# Antibody Fv substitutions against chorismate mutase

Target, chorismate mutase from Mesoaciditogaceae: MKSLKAIRGAIFVDEDTPEEIKRRTLQLMEKIYTANSMGDEEVVAVVFSVTKGIRSFNPATAFRESGHDLPLMCLQEADFEGAPLMVVRVMILANSEKSVNVYENGALSLKNGGRK

Starting Fv: VH: QVQLTESGPGLVAPSQSLSITCTVSGFSLSEYEVHWVRQPPGKGLEWLVVIWEDGDTYYNSALKSRLSISKDNSKSQVFLKMNSLQTDDTAMYYCARGLDDYYWGQGTTLTVSS VL: DIELTQSPATLSVTPGDSVSLSCRASQSLYFFLHWYQQKSHESPRLLIKYKDFLESGIPSRFSGSGSGTDFTLSINSVETEDFGMYFCQQTLKFPFTFGGGTKLEIK

Co-folded model of the target and the binder:
């Protein structure tokens, strides 16, 4: 049975450029959707965040421009010592049977396991 | 560098079972999902199954009753089994790594013939 | 399952021609449509991801476009190495599915 879940994800971006940020955002969302067998109809809201190193493009805009008509927000992460600089994170509120969190392009290190 | 290599029996008789192994290097199966895809001779591609890093699976429903997938992370191997083989299961079988850089093996041919 | 219909099945051209290959989906795919090339006796090769993102090492004469259910792979000035099969693939929903392919051949 589907129930409301908070599904999390993160991806490192290699450069602060609009194309790289859009590509990595779509990569992250593709894996979240497939790993959780979901589509837009199950999604209640999507909240992105970016670390300080990301300034050239908004991940929420990248996702909206791909054709998704969902409640979206993008936040700036707090800037503290040792924080990574080039990370897009997402939290998705969705009605799902699963709650598989996704870590891409090095972001597995942010889940206490390391990238891979 | 990322590599995937398929190995299998080559030729099997109808009604028997297939077991194919995908051996991976350059990445850990505890961190990436692996897919299986097949291609009958001269035809298109058919996606079969995925096994996720945590061992969860999703099967193509058309073949689910005959397929099973498993893996051994310590051996860097993924195993595909298919029961009740028929001649139309003759195909090239590929394993491939997930979505961030889609890496394919070279494939292994299965022929199902009397 | 999401059905992908590719057209034409075969496209005969002369090197230097510009061509467009069509992929039509049975439902909206957003950006979750990808293009592969497959030459004789080879594994499929990813050309374009997410509708229009050209993969590293793929010549710029390849481009993707489209939206919703209609997608196009374009090759500007076909070269002899471009002849072969082209497949689209969707990754929106399981089971992942591929189109039937378009064969690009020399006229």
């Amino acid at each position: 049975m589907k129930s409301l879940k908070a599904i999390r994800g993160a991806i490192f971006v290699d450069e602060d450029t609009p194309e790289e940020i859009k590509r990595r955002t779509l990569q992250l969302m593709e894996k979240i959707y497939t790993a959780n067998s979901m589509g837009d109809e199950e999604v209640v809201a999507v909240v992105f965040s970016v670390t300080k190193g990301i300034r050239s493009f908004n991940p929420a805009t990248a996702f909206r421009e791909s054709g998704h008509d969902l409640p979206l927000m993008c936040l700036q992460e707090a800037d503290f010592e040792g924080a990574p600089l080039m990370v897009v994170r997402v939290m998705i509120l969705a009605n799902s049977e699963k709650s598989v969190n996704v870590y891409e392009n090095g972001a597995l290190s942010l889940k206490n396991g390391g990238r891979k | 560098q990322v590599q995937l290599t398929e190995s299998g029996p080559g030729l099997v008789a109808p009604s028997q079972s297939l077991s194919i192994t995908c051996t991976v290097s350059g990445f850990s199966l505890s961190e990436y999902e692996v897919h299986w895809v097949r291609q009958p001779p001269g035809k298109g591609l058919e996606w079969l199954v995925v096994i996720w890093e945590d061992g969860d699976t999703y099967y193509n429903s058309a073949l689910k009753s005959r397929l099973s997938i498993s893996k051994d992370n310590s051996k860097s191997q993924v195993f595909l089994k298919m029961n009740s083989l028929q001649t139309d299961d003759t195909a090239m079988y590929y394993c491939a790594r997930g979505l961030d850089d889609y890496y394919w093996g070279q494939g292994t041919t299965l022929t199902v013939s009397s | 399952d999401i059905e992908l219909t590719q057209s034409p099945a075969t496209l005969s051209v002369t090197p230097g021609d510009s061509v467009s290959l069509s992929c039509r989906a049975s439902q909206s795919l957003y950006f979750f449509l990808h293009w592969y090339q497959q030459k004789s006796h080879e594994s499929p090769r990813l050309l374009i991801k997410y509708k229009d993102f050209l993969e590293s090492g793929i010549p710029s004469r390849f481009s993707g476009s489209g939206s919703g259910t209609d997608f196009t792979l374009s090759i500007n000035s076909v070269e002899t190495e471009d002849f072969g099969m082209y497949f689209c693939q969707q990754t929106l929903k399981f089971p992942f599915t591929f189109g039937g392919g378009t064969k690009l051949e020399i006229k």

The site is mostly helical, running from E19 through E30 and T34 to E41, with S66 and H68 alongside. Target residues have no prefix; binder residues carry H: (heavy) or L: (light) and are numbered sequentially along each chain. Initially, E30 hydrogen-bonds with L:H34, L:Y50 and L:T91, K31 forms a salt bridge with H:E33, and light-chain aromatics cover the surrounding surface.

All structures and binding effects here come from computation, not measurement. Each mutant is built on and compared with the reference, the best design so far.

## The CDR1 loops and their neighbours

Pairing L:Y30M with L:F53W is predicted to weaken binding greatly. In the reference, L:Y30 hydrogen-bonds to D40 and rests against D40 and H68, while L:F53 lies across E19, K22, R23 and L26. Methionine lacks the hydroxyl and tryptophan needs more room, but the mutant has no reliable modelled pose, and either could be responsible.

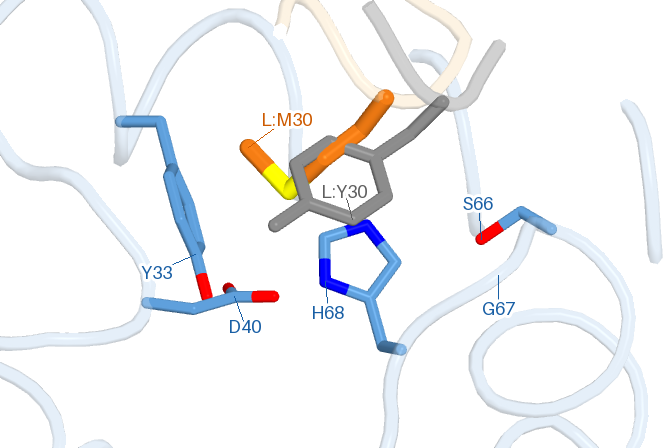
L:Y30M near D40 and H68, with the old side chain gray, the new one orange and target residues blue. Only one of the repeated predictions is pictured each time, with dashes for its possible hydrogen bonds; the discussion ignores those that don't recur across predictions.

H:E31D leaves predicted binding essentially unchanged. Glutamate only grazes L108 and K116, and the shorter aspartate still brushes L108, so little seems to be at stake.

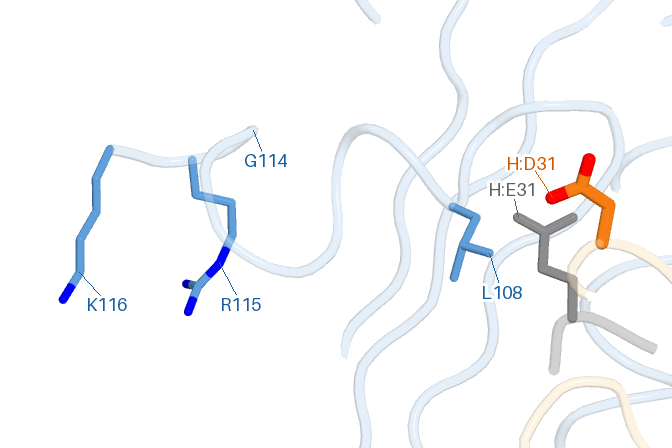
H:E31D with target L108, G114, R115 and K116.

Together, H:D100L and L:Y30S are predicted to weaken binding sharply. H:D100 sits against Q27, close to the similarly charged E104. Leucine removes that charge, while serine removes the ring that meets D40 and H68. The complex cannot be placed with confidence, and the two effects cannot be separated.

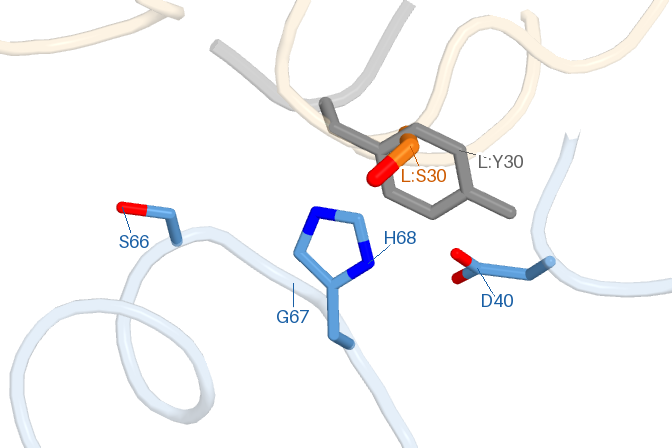
L:Y30S with target D40, S66, G67 and H68.

Combining L:F32V and L:L92Y is predicted to weaken binding greatly. L:F32 packs against E30, whereas L:L92 only skims Y33, T34 and M38. Valine may be too small to replace the ring, but the pose is uncertain and this pair alone cannot assign the loss.

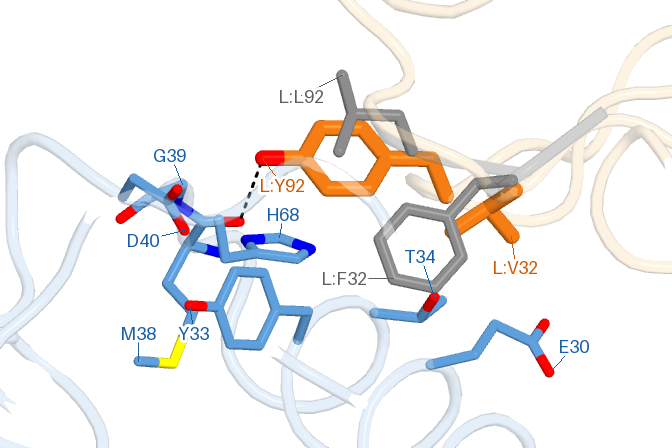
L:L92Y and L:F32V with target residues including E30, Y33 and D40.

## CDR-L2 and the CDR3 loops along the helix

L:Y50S alone is predicted to weaken binding severely. The tyrosine covers L26, Q27 and E30 and hydrogen-bonds to E30. No dependable pose emerges with serine, which keeps a hydroxyl but probably lacks the reach and surface for these contacts.

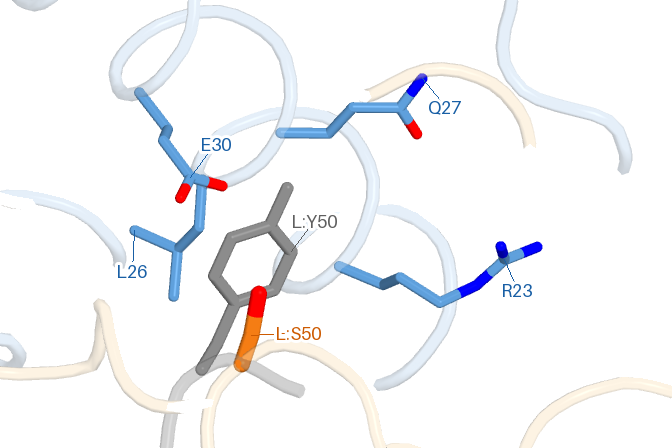
L:Y50S with target R23, L26, Q27 and E30.

For L:F53Q, the prediction is much weaker binding. Phenylalanine offers a flat, nonpolar face to L26 and to E19, K22 and R23, whose charged tips sit on hydrocarbon stems. Flexible, polar glutamine likely suits that surface poorly, though its own contacts are uncertain.

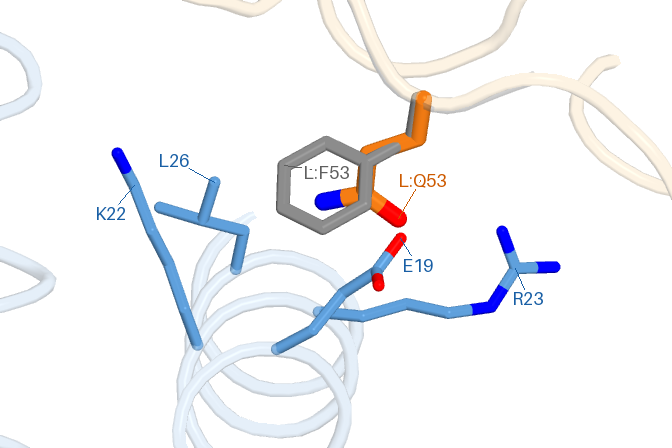
L:F53Q laid onto the earlier design's pose, beside E19, K22, R23 and L26.

H:E53G with H:L99I is predicted to weaken binding. Neither residue at H:53 makes a steady contact. H:L99 touches both E30 and K31, whereas isoleucine keeps only K31. Branching nearer the backbone may cost that packing, although glycine could also loosen CDR-H2.

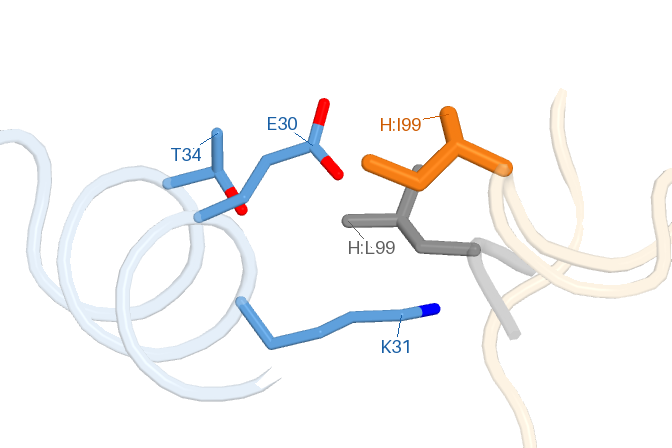
H:L99I with target E30, K31 and T34.

L:L92F is also expected to weaken binding. Leucine's glancing contacts with Y33, T34 and M38 disappear, and phenylalanine finds no steady partner. A ring alone apparently offers nothing here.

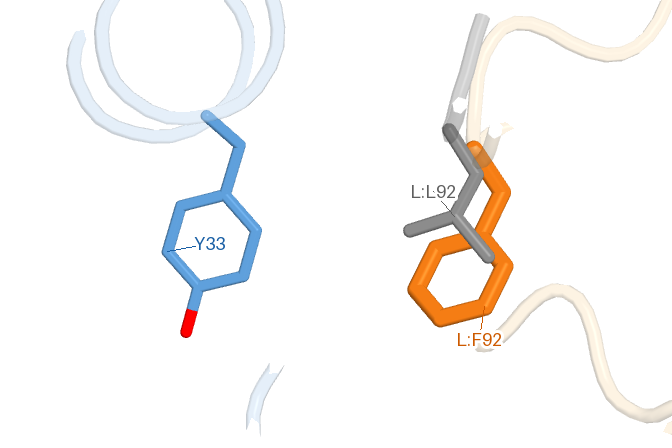
L:L92F beside target Y33.

The double substitution L:Y30K and L:F53R is predicted to weaken binding greatly, with no trustworthy pose. Lysine might complement D40, but both aromatic rings are gone, and arginine would bring positive charge toward K22 and R23. Either substitution could account for the result.

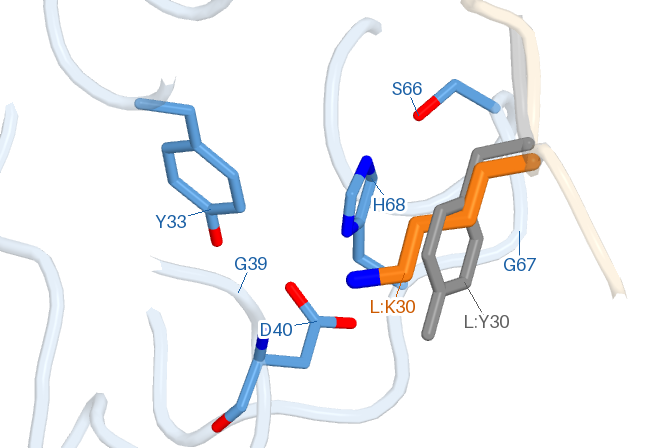
L:Y30K laid onto the earlier design's pose, near Y33, D40 and H68.

With L:F96S, predicted binding weakens sharply. The reference phenylalanine presses against T34, and serine may leave a gap there or deprive CDR-L3 of support. The modelled complex is too uncertain to say which.

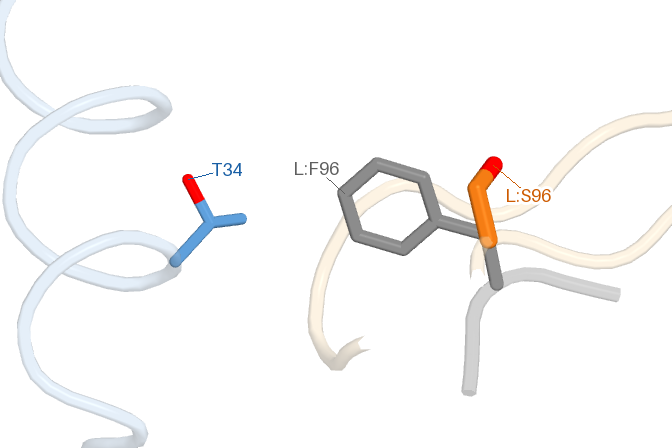
L:F96S beside target T34.

L:E55P plus L:L92A makes little difference to predicted binding. Position L:55 has no steady contact before or after, and alanine at L:92 still grazes T34, suggesting that leucine contributes little. Other shifts may offset one another: H:D100 gains a salt bridge with R24, while H:E53 nears the like-charged E104 and L:F53 loses K22.

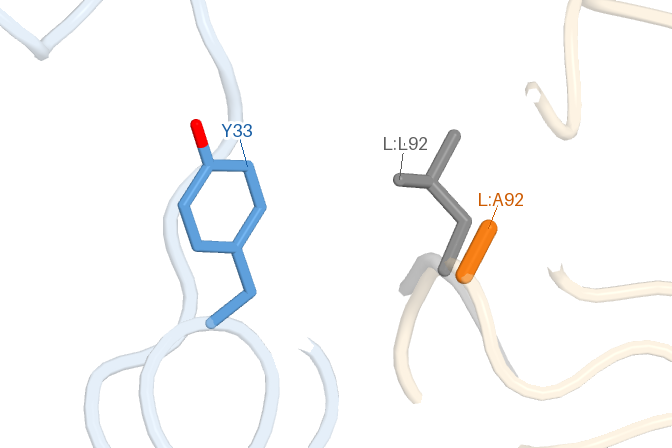
L:L92A beside target Y33.

L:Y50H is predicted to weaken binding, and its pose is unreliable. The penalty is milder than with serine, which would fit a smaller, more polar ring replacing only part of tyrosine's packing against L26, Q27 and E30.

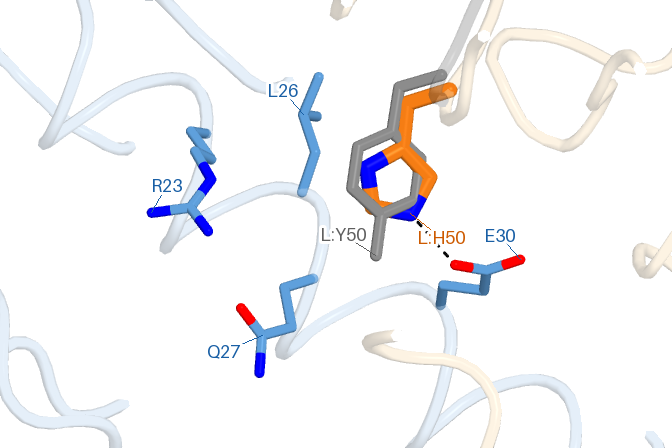
L:Y50H with target R23, L26, Q27 and E30.

## CDR-H2 and CDR-L3 at the edges of the site

H:D54E is predicted to strengthen binding, and this mutant becomes the reference. Aspartate has no steady contact, but glutamate, one methylene longer, reaches L108. Nearby, H:W52 gains packing against K31 and H:E53 gains a salt bridge to it, while H:E53 replaces H:D100 as the acid close to E104. The benefit may come from the loop settling differently as well as from the added reach.

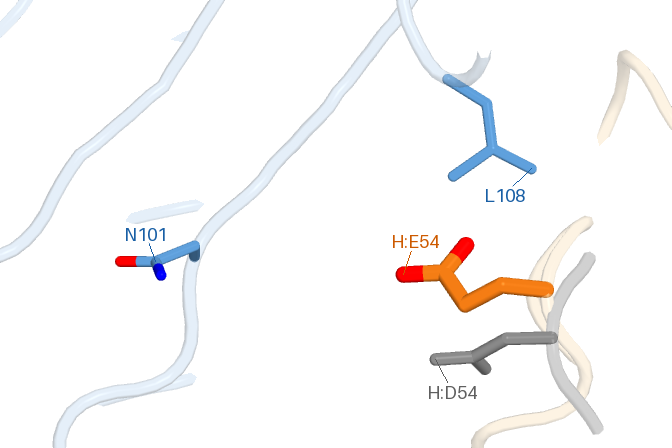
H:D54E near N101 and L108, with the old binder laid onto the new pose.

On that background, L:L92Y is predicted to strengthen binding and is carried forward. Where leucine makes only faint contact, tyrosine packs against Y33 and G39 and hydrogen-bonds to the D40 backbone. Given the phenylalanine result, the hydroxyl probably anchors the ring.

Elsewhere, H:W52 adds T34, L:Y30 adds G67, and L:K93 recovers its starting salt bridge with E41, while L:Y30 and L:Y50 lose hydrogen bonds to the backbones of D40 and Q27, respectively. L:F32V now looks the likelier liability in the earlier pairing with L:L92Y, although the backgrounds differ.

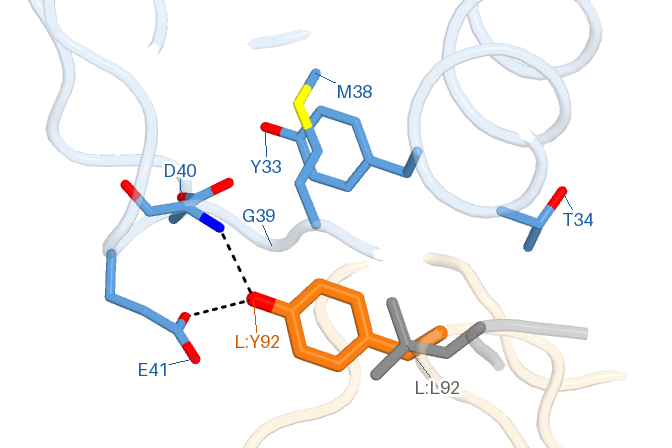
L:L92Y with target Y33, T34, M38, G39, D40 and E41.

Introducing L:Y50F and L:Y92M is predicted to weaken binding greatly. L:F50 still covers L26, Q27 and E30 but cannot hydrogen-bond to E30. L:M92 gives up Y33 and the D40 backbone bond, merely brushing M38 and G39, and H:W52 loses K31. Both hydroxyls go at once, so their separate importance is unresolved.

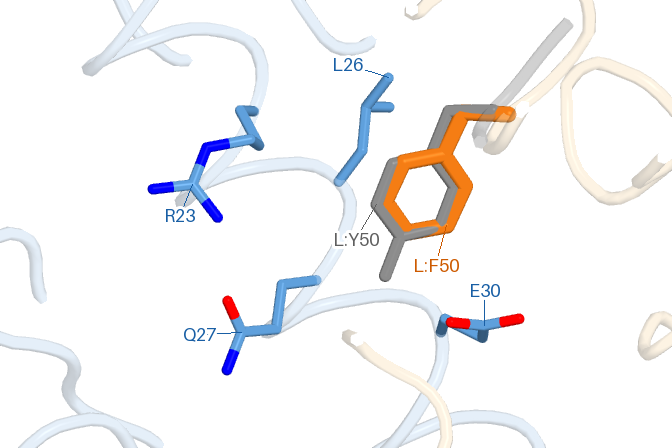
L:Y50F with target R23, L26, Q27 and E30.

## CDR-H1 and CDR-H3

H:S30T is predicted to leave binding about the same and is not kept. Neither side chain engages the target steadily. H:L99 gains packing with T34 and H:D100 a hydrogen bond to Q27, while H:W52 loses K31, with no evident net effect.

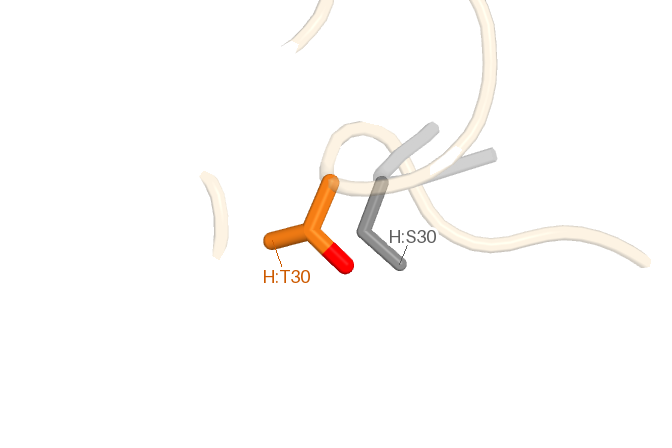
H:S30T, with no target residue close enough to be drawn.

H:D100S together with H:Y102R is predicted to strengthen binding greatly, and both join the reference. Position H:100 trades packing against Q27 for a hydrogen bond to E30; a small neutral donor plausibly suits that carboxylate better than another acid does. H:D56 gains a salt bridge with K98 and L:F31 adds M29 and E30, while L:Y50 loses its hydrogen bond to E30. Neither residue at H:102 makes steady contact, but an indirect effect is possible, so the gain belongs to the pair.

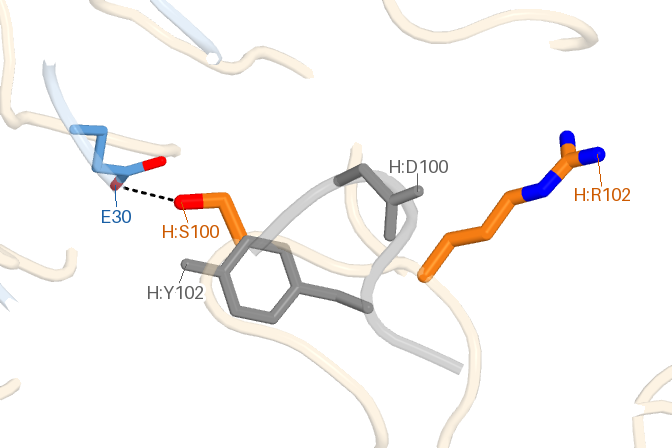
H:D100S and H:Y102R with target E30, the old binder laid onto the new pose.

## The whole interface

The best design overall carries H:D54E, H:D100S, H:Y102R and L:L92Y. It has a confidently modelled interface and is predicted to bind much more strongly than the starting Fv.

Final Fv: VH: QVQLTESGPGLVAPSQSLSITCTVSGFSLSEYEVHWVRQPPGKGLEWLVVIWEEGDTYYNSALKSRLSISKDNSKSQVFLKMNSLQTDDTAMYYCARGLSDRYWGQGTTLTVSS VL: DIELTQSPATLSVTPGDSVSLSCRASQSLYFFLHWYQQKSHESPRLLIKYKDFLESGIPSRFSGSGSGTDFTLSINSVETEDFGMYFCQQTYKFPFTFGGGTKLEIK

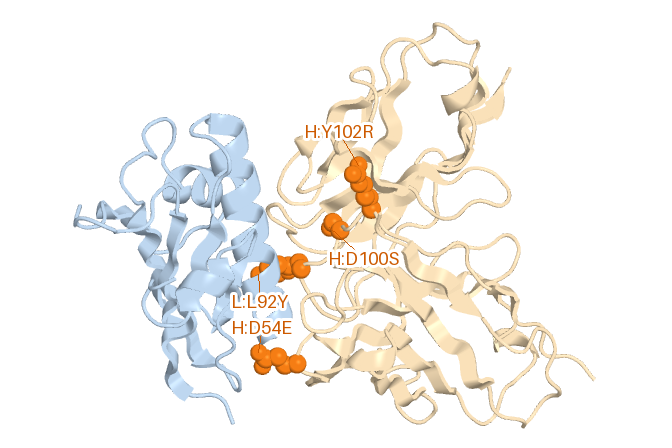
The final complex, with the target pale blue, the binder pale orange and side chains that differ from the start as orange spheres.

The predictions favor aromatic cover along the target helix. Single substitutions support tyrosine at L:50 over L26, Q27 and E30, phenylalanine at L:53 against E19, K22 and R23, and phenylalanine at L:96 against T34. L:Y30, L:F32 and H:L99 also seem worth keeping, though the evidence comes only from double mutants.

Within that cover, the modelled interface places hydrogen-bond donors around E30 (L:H34, L:T91 and H:S100, the last assessed only alongside H:R102) and acids opposite K31 (H:E33 and H:E53) and K98 (H:D56). At the edges, the predictions favor glutamate at H:54, long enough to meet L108, and tyrosine at L:92, able to bond to the D40 backbone. They disfavor swapping the contacting rings for smaller or more polar side chains, and placing a ring without a hydroxyl at L:92.